# A nanobody against the helical face of a hemerythrin-like protein

A tyrosine flanked by acidic side chains stands out on the helical surface of our target, a hemerythrin-like domain-containing protein from Peptoclostridium. The binder is a 114-residue nanobody. All structures and binding changes here come from computer prediction, and none is a laboratory measurement.

Target sequence: MLIWKDSYSVGVEAIDKQHKVLFEIGNDIASAMKSDKDDKYDDIMYMLEELIDYTEYHFSFEEEMLEKNGLPLSDKHLEQHRFFIDKLTEKKSDEIDESQGETLNELFGFVTDWIVTHILSTDKEYQAPLNGKGVF

Starting nanobody: QVQLVETGGGLVQPGGSLRLSCTASGFTFSTYIATWYRQAPGKQRELVAVISKYERFINYTDSVRGRFTISRDNTKNMVYLQMNSLKPEDTAVYYCNVVRLKSWGQGTQVTVSS

The predicted pose of the binder on its target:
């Protein structure tokens, strides 16, 4: 369960809203994984596609916001975004092949660890520069 | 060569409706998250609406939520923006695009005038 804390804020309202949506989707996946429903696998795969789509949107939004304010992302940061999307897509394909349980747990762990790490370190780097440009 | 062509703009009275269309050549929308942006004179381009590849995520900027509807038809390689209850503040050039592809069309002018 991902619980939003005020300390996770990066000081930019639009980005914080999107980070909260990522937490919500991640929590929906966690709940579906604990469900006893017969169709839970299909529900989880649907939510995984939603997470991949929203993450791509979120990265694009961040990249564009920083570029418009003269603060384009470093090559390393862009590579981190690409790596996460590629890894999510790979793990989804692996889960389709294996169809049950244990690969889903690995995928969820990867997603939750990455979201929290990205927010707490990489996206935090934006706060002072963007606030210095008047973006809150 | 990638091209995006926006159509459907025009002059309309407040409260009116327009439907914008976007066609693409050189790529297919089905592998991309599609977007609509707008740019009013003297302002930066702003995101208006987004629709995911399989339509599972759809979002709008607050000022248009409830009035505009983004949609896609992957079989026709088209993206649309239905604009209802138009306001003078919606006056802008409207552009379609896709996430991570940095090509822009000429846009289509929407003018809402009382």
């Amino acid at each position: 369960m991902l619980i939003w804390k005020d300390s996770y804020s990066v000081g930019v309202e639009a980005i914080d809203k999107q980070h909260k949506v990522l937490f919500e989707i991640g929590n929906d996946i966690a709940s579906a994984m604990k469900s006893d429903k017969d169709d839970k696998y299909d529900d989880i795969m649907y939510m995984l596609e939603e997470l991949i789509d929203y993450t791509e949107y979120h990265f694009s939004f961040e990249e564009e916001m920083l570029e418009k304010n003269g603060l384009p992302l470093s090559d390393k940061h862009l590579e981190q975004h690409r790596f996460f999307i590629d890894k999510l897509t790979e793990k989804k394909s692996d889960e389709i092949d294996e169809s049950q349980g244990e690969t889903l747990n690995e995928l969820f762990g990867f997603v939750t660890d990455w979201i929290v790490t990205h927010i707490l370190s990489t996206d935090k780097e934006y706060q002072a520069p963007l606030n210095g440009k008047g973006v809150f | 060569q990638v091209q995006l062509v926006e159509t459907g703009g025009g002059l309309v009275q407040p409260g009116g409706s327009l439907r914008l269309s976007c066609t693409a050549s050189g790529f297919t929308f089905s592998t991309y998250i599609a977007t609509w942006y707008r740019q009013a004179p003297g302002k930066q381009r702003e995101l208006v609406a987004v629709i995911s590849k399989y339509e599972r995520f759809i979002n709008y900027t607050d000022s248009v939520r409830g009035r505009f509807t983004i949609s896609r038809d992957n079989t026709k390689n088209m993206v649309y923006l239905q604009m209802n209850s138009l306001k003078p503040e919606d006056t802008a050039v409207y552009y379609c695009n896709v996430v991570r592809l940095k090509s822009w069309g000429q846009g289509t002018q929407v003018t809402v005038s009382s």

Numbering runs sequentially along each chain, without an antibody scheme. That tyrosine is the target's Y57, and at the start the binder's L47, V50 and F57 rest against it. The binder's K53 and R56 form salt bridges with the target's E56 and E49, while its framework meets the target's E64 and K68.

Each candidate carries substitutions in the binder and is compared with the running best, initially the starting nanobody.

## CDR2 and the target's tyrosines

Q: What does N to D at position 59, in CDR2, do?

A: Predicted binding is improved. The binder's N59 only grazes the target's Y57, and D59 has no stable partner, although the binder's V99 now reaches Y57. These contacts do not clearly explain the gain. D59 is carried forward in the running best.

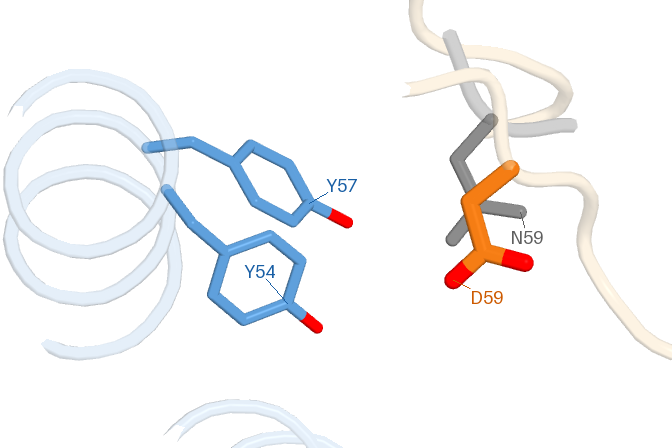
N to D at position 59 near the target's Y54 and Y57, with the old side chain gray, the new one orange and target residues blue. Each close-up shows one of several predicted models, with close polar atoms joined by dashes; the text follows the consensus of the predictions, so the two can differ.

Q: What follows from V to T at position 50 and R to K at position 56, both in CDR2?

A: The pair reduces predicted binding. The binder's V50 lies against the target's Y57, but T50 makes no lasting contact. Its K56 still touches the target's Y46 and adds E50, and the pose shifts. A polar threonine may suit the aromatic ring less well than valine, though the two effects cannot be separated. The running best stays.

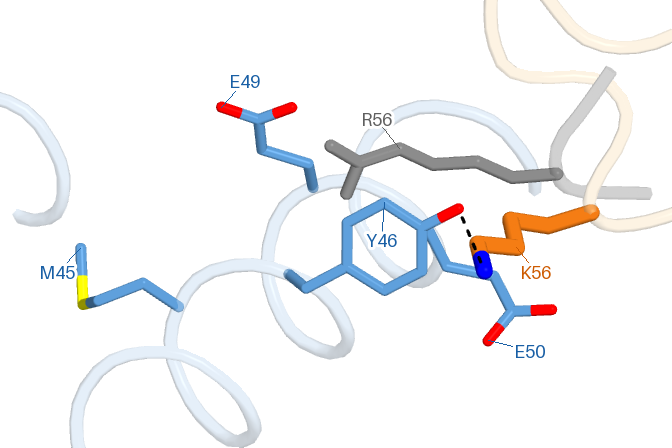
R to K at position 56 beside the target's Y46, E49 and E50.

## CDR1 and CDR2 along the acidic helix

Q: How does a candidate fare with I to L at position 33, in CDR1, and Y to L at position 54, in CDR2?

A: Predicted binding is reduced. In the running best, the binder's I33 sits against the target's D53, and its Y54 has no stable contact. The candidate cannot be placed confidently, so there are no new contacts to explain the loss. Neither substitution is kept.

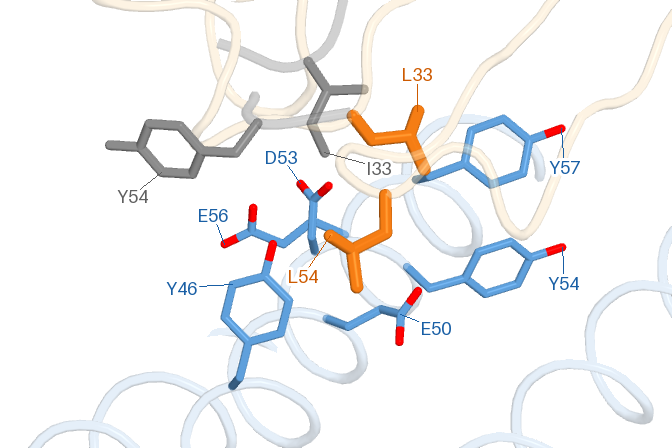
I to L at position 33 and Y to L at position 54, with the target's Y46, E50, D53 and Y57.

Q: What about S to I at position 52, R to E at position 56 and D to F at position 59, all in CDR2?

A: The result is a large reduction in predicted binding, with no reliable pose. Of the three original binder residues, only R56 has a steady contact, with the target's Y46. A glutamate there may be repelled by the target's nearby E49 and E50, but the two new hydrophobic side chains could also matter. All three are dropped.

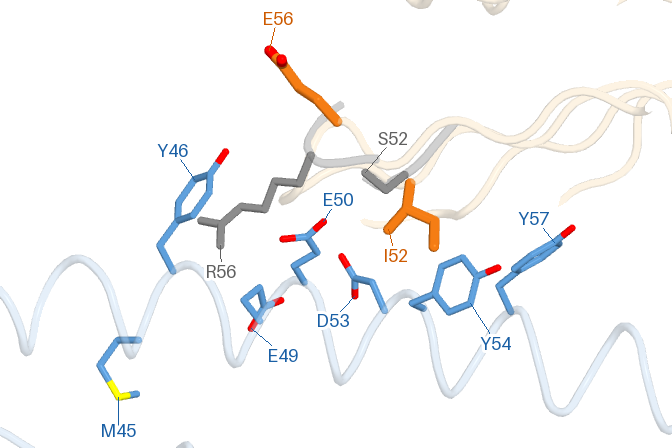
R to E at position 56 and S to I at position 52, overlaid on the earlier pose near the target's Y46, E49, E50 and D53.

Q: Suppose we combine I to L at position 33, K to R at position 53 in CDR2, and D to N at position 59?

A: Predicted binding is greatly reduced. The binder's I33 and K53 both touch the target's D53, the lysine through a salt bridge, while D59 has no fixed partner. Arginine preserves the charge, yet the placement becomes uncertain. Undoing the earlier gain at position 59 may contribute. The running best stands.

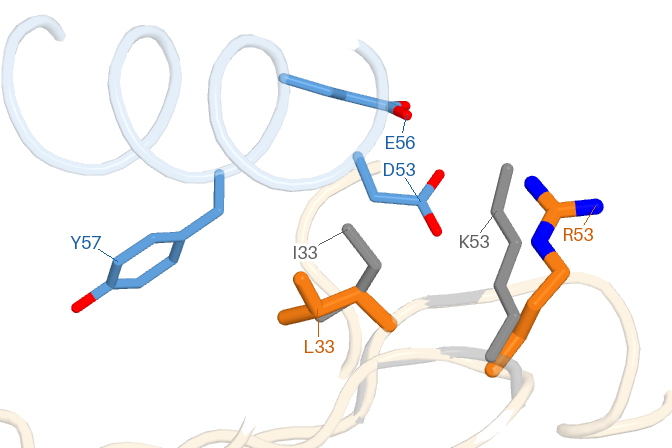
K to R at position 53 and I to L at position 33, overlaid on the earlier pose beside the target's D53, E56 and Y57.

Q: What happens in CDR2 with V to F at position 50, R to F at position 56 and F to N at position 57?

A: This candidate sharply reduces predicted binding and has no dependable pose. Beforehand, the binder's V50 touches the target's Y57, R56 touches Y46, and the binder's F57 spans the target's D53, Y54 and Y57. Asparagine probably cannot replace that broad ring, and the new phenylalanines may crowd the interface. Nothing is retained.

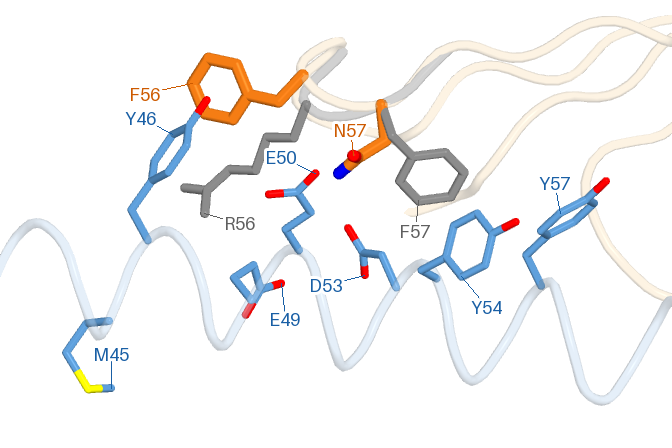
F to N at position 57 and R to F at position 56, overlaid on the earlier pose with the target's Y46, D53, Y54 and Y57.

Q: What comes of S to R at position 52, R to K at position 56 and, in CDR3, V to Y at position 99?

A: Predicted binding is much reduced. The binder's small S52 has no regular contact, R56 meets the target's Y46, and V99 fits against the target's E56 and Y57. The extra bulk at positions 52 and 99 may be hard to accommodate, but without a trustworthy pose this remains a guess. The candidate is set aside.

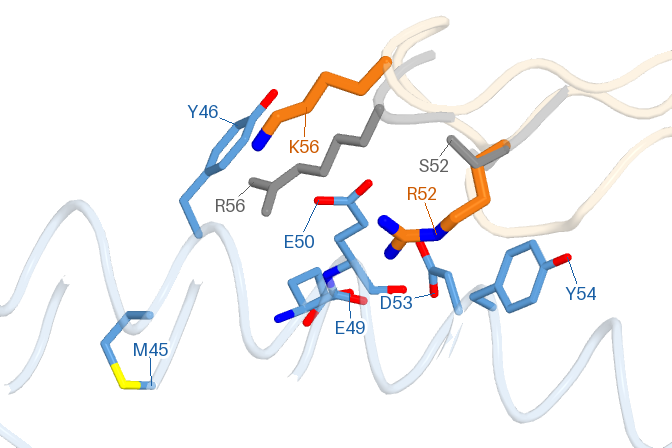
S to R at position 52 and R to K at position 56, overlaid on the earlier pose near the target's Y46, E49, E50 and D53.

Q: And K to R at position 53, Y to L at position 54 and F to Y at position 57?

A: Again, predicted binding is strongly reduced. The substitutions alter the binder's salt bridge partner for the target's D53, an unengaged tyrosine, and the ring lying on the target's Y54 and Y57. Two of them look conservative, yet no convincing pose emerges and the cause is unclear. The running best holds.

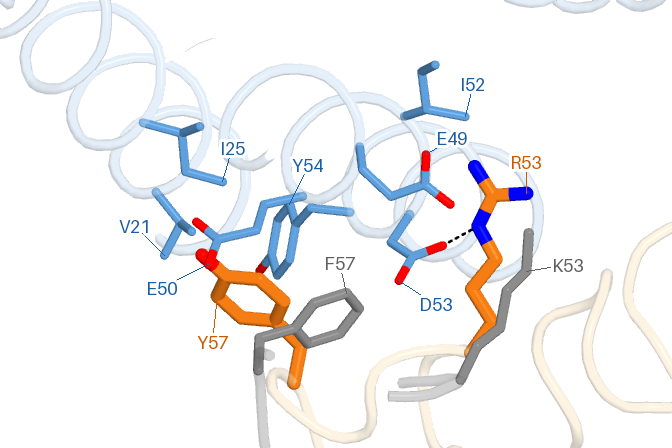
F to Y at position 57 and K to R at position 53, with the target's V21, I25, D53 and Y54.

## The loops around the target's D53 and E56

Q: What is the effect of T to E at position 31, in CDR1, with R to K at position 100, in CDR3?

A: Predicted binding is essentially unchanged. The binder's position 31 makes no steady contact either way, and K100 keeps the salt bridge that R100 makes with the target's E56. The binder's K53 also gains a bridge to E56. Either positive side chain seems adequate at position 100 in this pose. The candidate is not adopted.

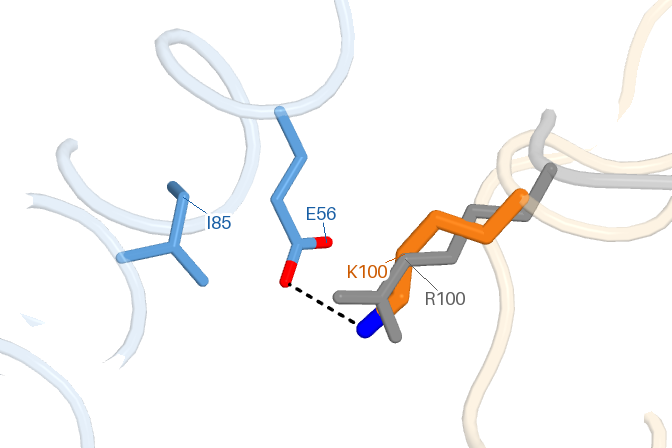
R to K at position 100 beside the target's E56 and I85.

Q: How about T to D at position 31 with F to W at position 57?

A: Together they improve predicted binding. The binder's W57 keeps the phenylalanine's contacts with the target's D53, Y54 and Y57 and extends to E50, while D31 has no stable partner. The target's E56 gains a salt bridge with the binder's K53 and loses the one with R100. The larger ring plausibly helps, though it is not tested alone. Both substitutions join the running best.

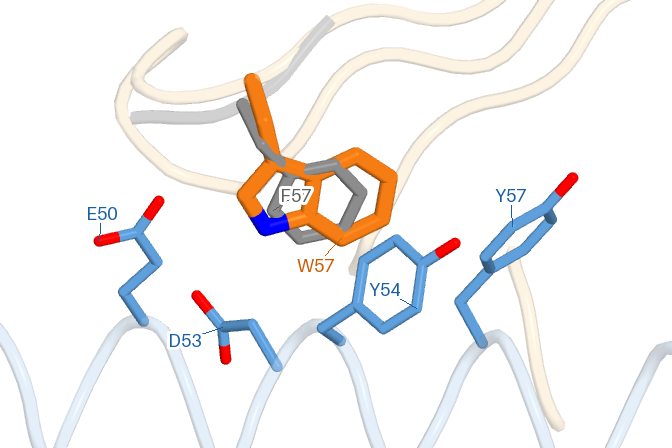
F to W at position 57 against the target's E50, D53, Y54 and Y57.

Q: What does K to Q at position 53 do on its own?

A: It reduces predicted binding. The binder's K53 bridges to the target's D53 and E56, whereas neutral Q53 hydrogen-bonds to D53. The pose shifts, bringing the binder's D31 near the target's like-charged E49 and breaking framework hydrogen bonds to the target's K68. The binder's R56 gains a salt bridge with the target's D28, apparently too little to compensate. K53 stays in the running best.

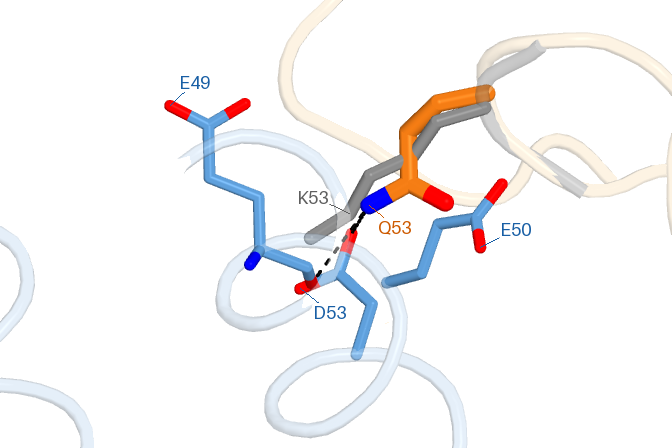
K to Q at position 53 near the target's E49, E50 and D53, with the old binder overlaid on the new pose.

Q: What if K to Q at position 53 comes with I to L at position 33 and W to F at position 57?

A: Predicted binding is improved, and the pose shifts. The binder's L33 keeps the isoleucine's contacts with the target's D53 and Y57, adds Y54, and makes a backbone hydrogen bond to D53. Its Q53 trades the lysine's salt bridges for hydrogen bonds to the target's D53 and the backbone of E49. The binder's F57 leaves the target's E50, D53 and Y57 for V21, E24 and I25, still touching Y54.

That more hydrophobic seat should suit a phenyl ring. Since Q53 alone loses ground, and L33 appears in earlier losing candidates, the benefit seems to depend on the combination. All three enter the running best.

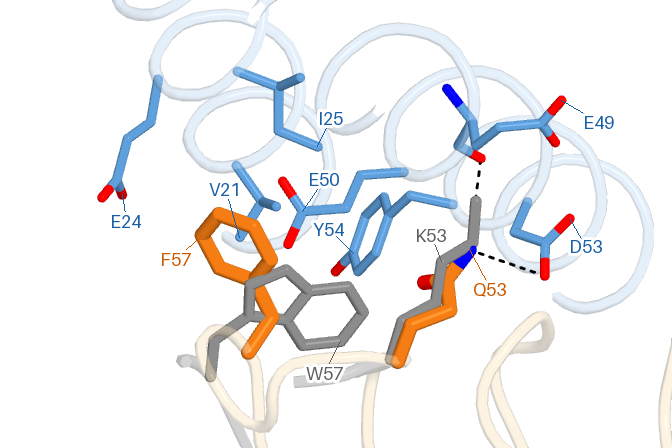
W to F at position 57 and K to Q at position 53, with the target's V21, I25, E49, D53 and Y54 and the old binder overlaid on the new pose.

## CDR2 and its neighbors across the helices

Q: What follows from Y to R at position 54 and R to S at position 56?

A: A large reduction in predicted binding follows. The binder's Y54 lies on the target's Y46 and E50, and R54 keeps Y46, adds M47 and forms a salt bridge with E50. However, the binder's R56 bridges to the target's D28 and E50, while S56 only hydrogen-bonds to E50. Serine probably lacks the reach and charge needed here. Neither is carried forward.

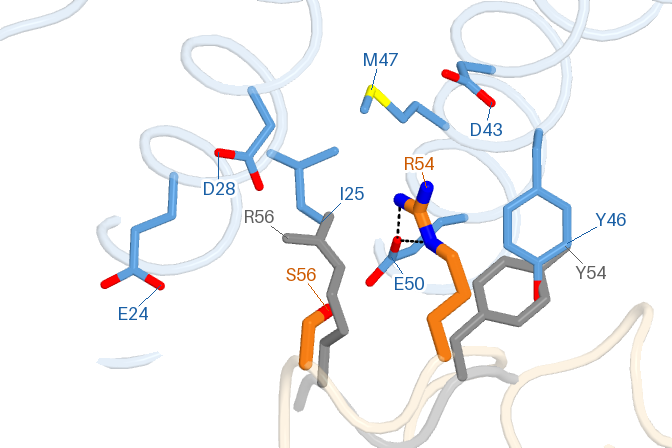
Y to R at position 54 and R to S at position 56, with the target's D28, Y46, M47 and E50.

Q: How does the design respond to A to V at position 34 in CDR1, Q to K at position 53 and Y to L at position 54?

A: Predicted binding is reduced. The binder's position 34 stays without a steady contact. Its K53 loses the glutamine's hydrogen bonds and merely brushes the target's Y46, E49 and E50, while L54 loses the tyrosine's hold on Y46 and hardly reaches E50. A looser fit of the loop is the likely cost. The running best remains.

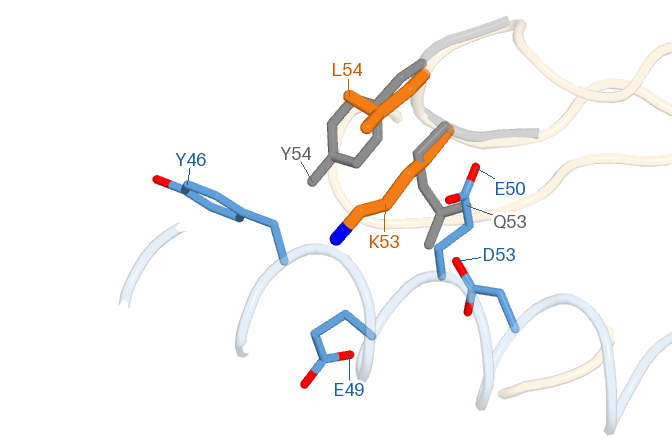
Q to K at position 53 and Y to L at position 54 near the target's Y46, E49, E50 and D53.

Q: What about D to S at position 31 with Q to R at position 53?

A: These greatly reduce predicted binding. The binder's D31 only skims the target's D53, and S31 has no lasting contact. Its R53 forms a salt bridge with D53 but lacks the glutamine's hydrogen bond to the target's E49 backbone. The binder's L33 also loses its hydrogen bond to D53, and R56 its bridge to the target's E50. The new charge pair may come at the expense of its neighbors. Both are discarded.

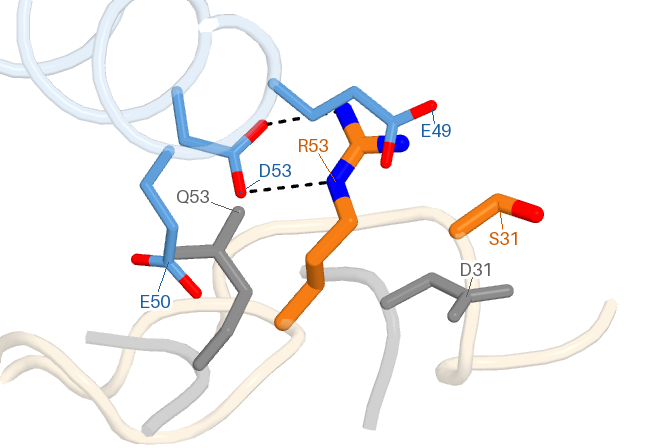
Q to R at position 53 and D to S at position 31, with the target's E49, E50 and D53.

Q: What happens with D to N at position 59 and V to I at position 99?

A: Predicted binding is markedly reduced. In the running best, the binder's D59 now forms a salt bridge with the target's K17, while N59 only grazes the target's Y57. The binder's I99 adds Y57 to the valine's contact with the target's E56, but the pose shifts and the binder's Q53 loses its backbone partner. Removing the charge may matter, as may the added bulk. The pair is not kept.

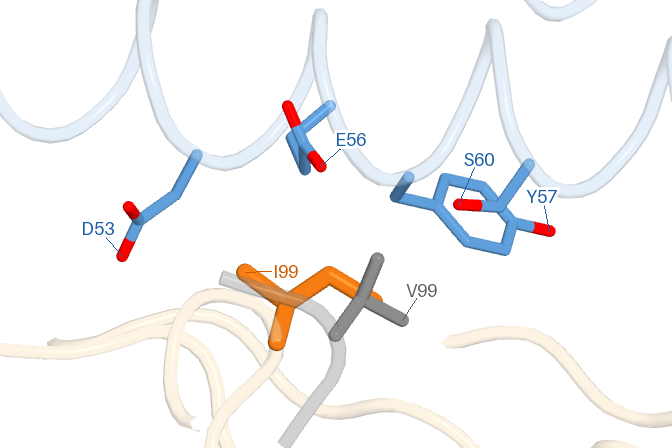
V to I at position 99 beside the target's D53, E56, Y57 and S60.

Q: What is the result of S to Y at position 52 with Q to R at position 53?

A: The candidate shows much reduced predicted binding and cannot be placed with confidence. The binder's S52 scarcely touches the target's E50, and Q53 hydrogen-bonds to the target's E49 backbone and D53. Two larger side chains may overfill this space. The running best is retained.

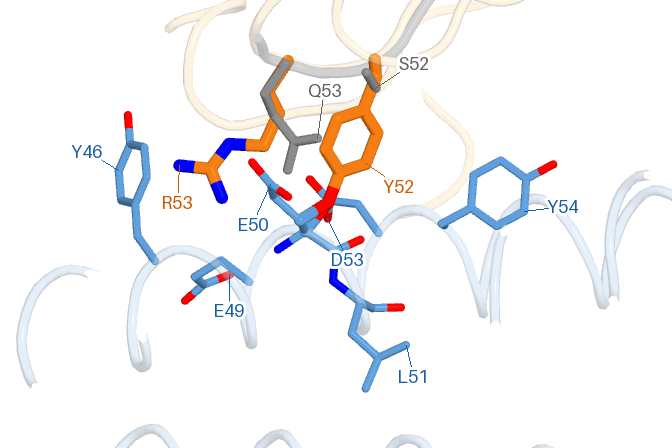
Q to R at position 53 and S to Y at position 52, with the target's Y46, E49, E50 and D53.

## The whole interface

The best design overall is the candidate that combines L33, Q53 and F57. It differs from the start by D31, L33, Q53 and D59. Its predicted binding is greatly improved over the start, and the modelled interface is moderately confident.

Final nanobody: QVQLVETGGGLVQPGGSLRLSCTASGFTFSDYLATWYRQAPGKQRELVAVISQYERFIDYTDSVRGRFTISRDNTKNMVYLQMNSLKPEDTAVYYCNVVRLKSWGQGTQVTVSS

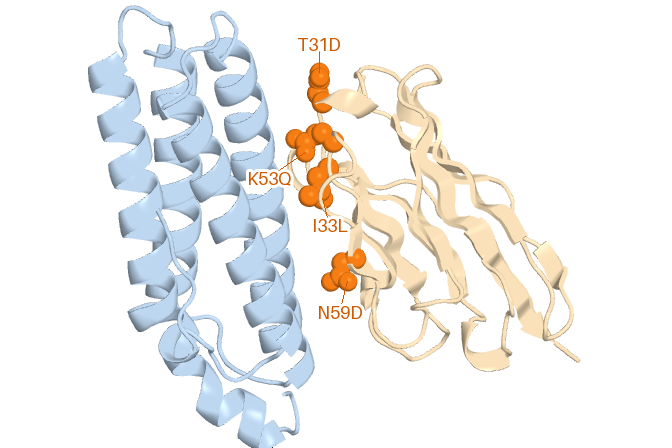
The whole final complex, with the target pale blue, the binder pale orange and side chains that differ from the start as orange spheres.

What does this target want from a binder? The predictions favor nonpolar cover for its tyrosines: the binder's L33, L47 and V50, joined by T35, gather at the target's Y57. They favor an aromatic ring at binder position 57, against the target's V21, I25 and Y54, and a tyrosine at binder position 54, against the target's Y46.

Around these, they favor well-placed polar groups. The binder's R56 pairs with the target's D28 and E50, R100 with E49 and D53, framework R45 with E64, and D59 with K17. At binder position 53, hydrogen-bonding glutamine is favored in the company of L33 and F57, whereas lysine does better alongside I33 and W57.

The predictions argue against bulk at binder positions 52 and 99, arginine at 53, and giving up R56 or D59. Those warnings come from combined substitutions, so each is tentative. Even on this acidic surface, a positive side chain appears to help only where it fits the pose.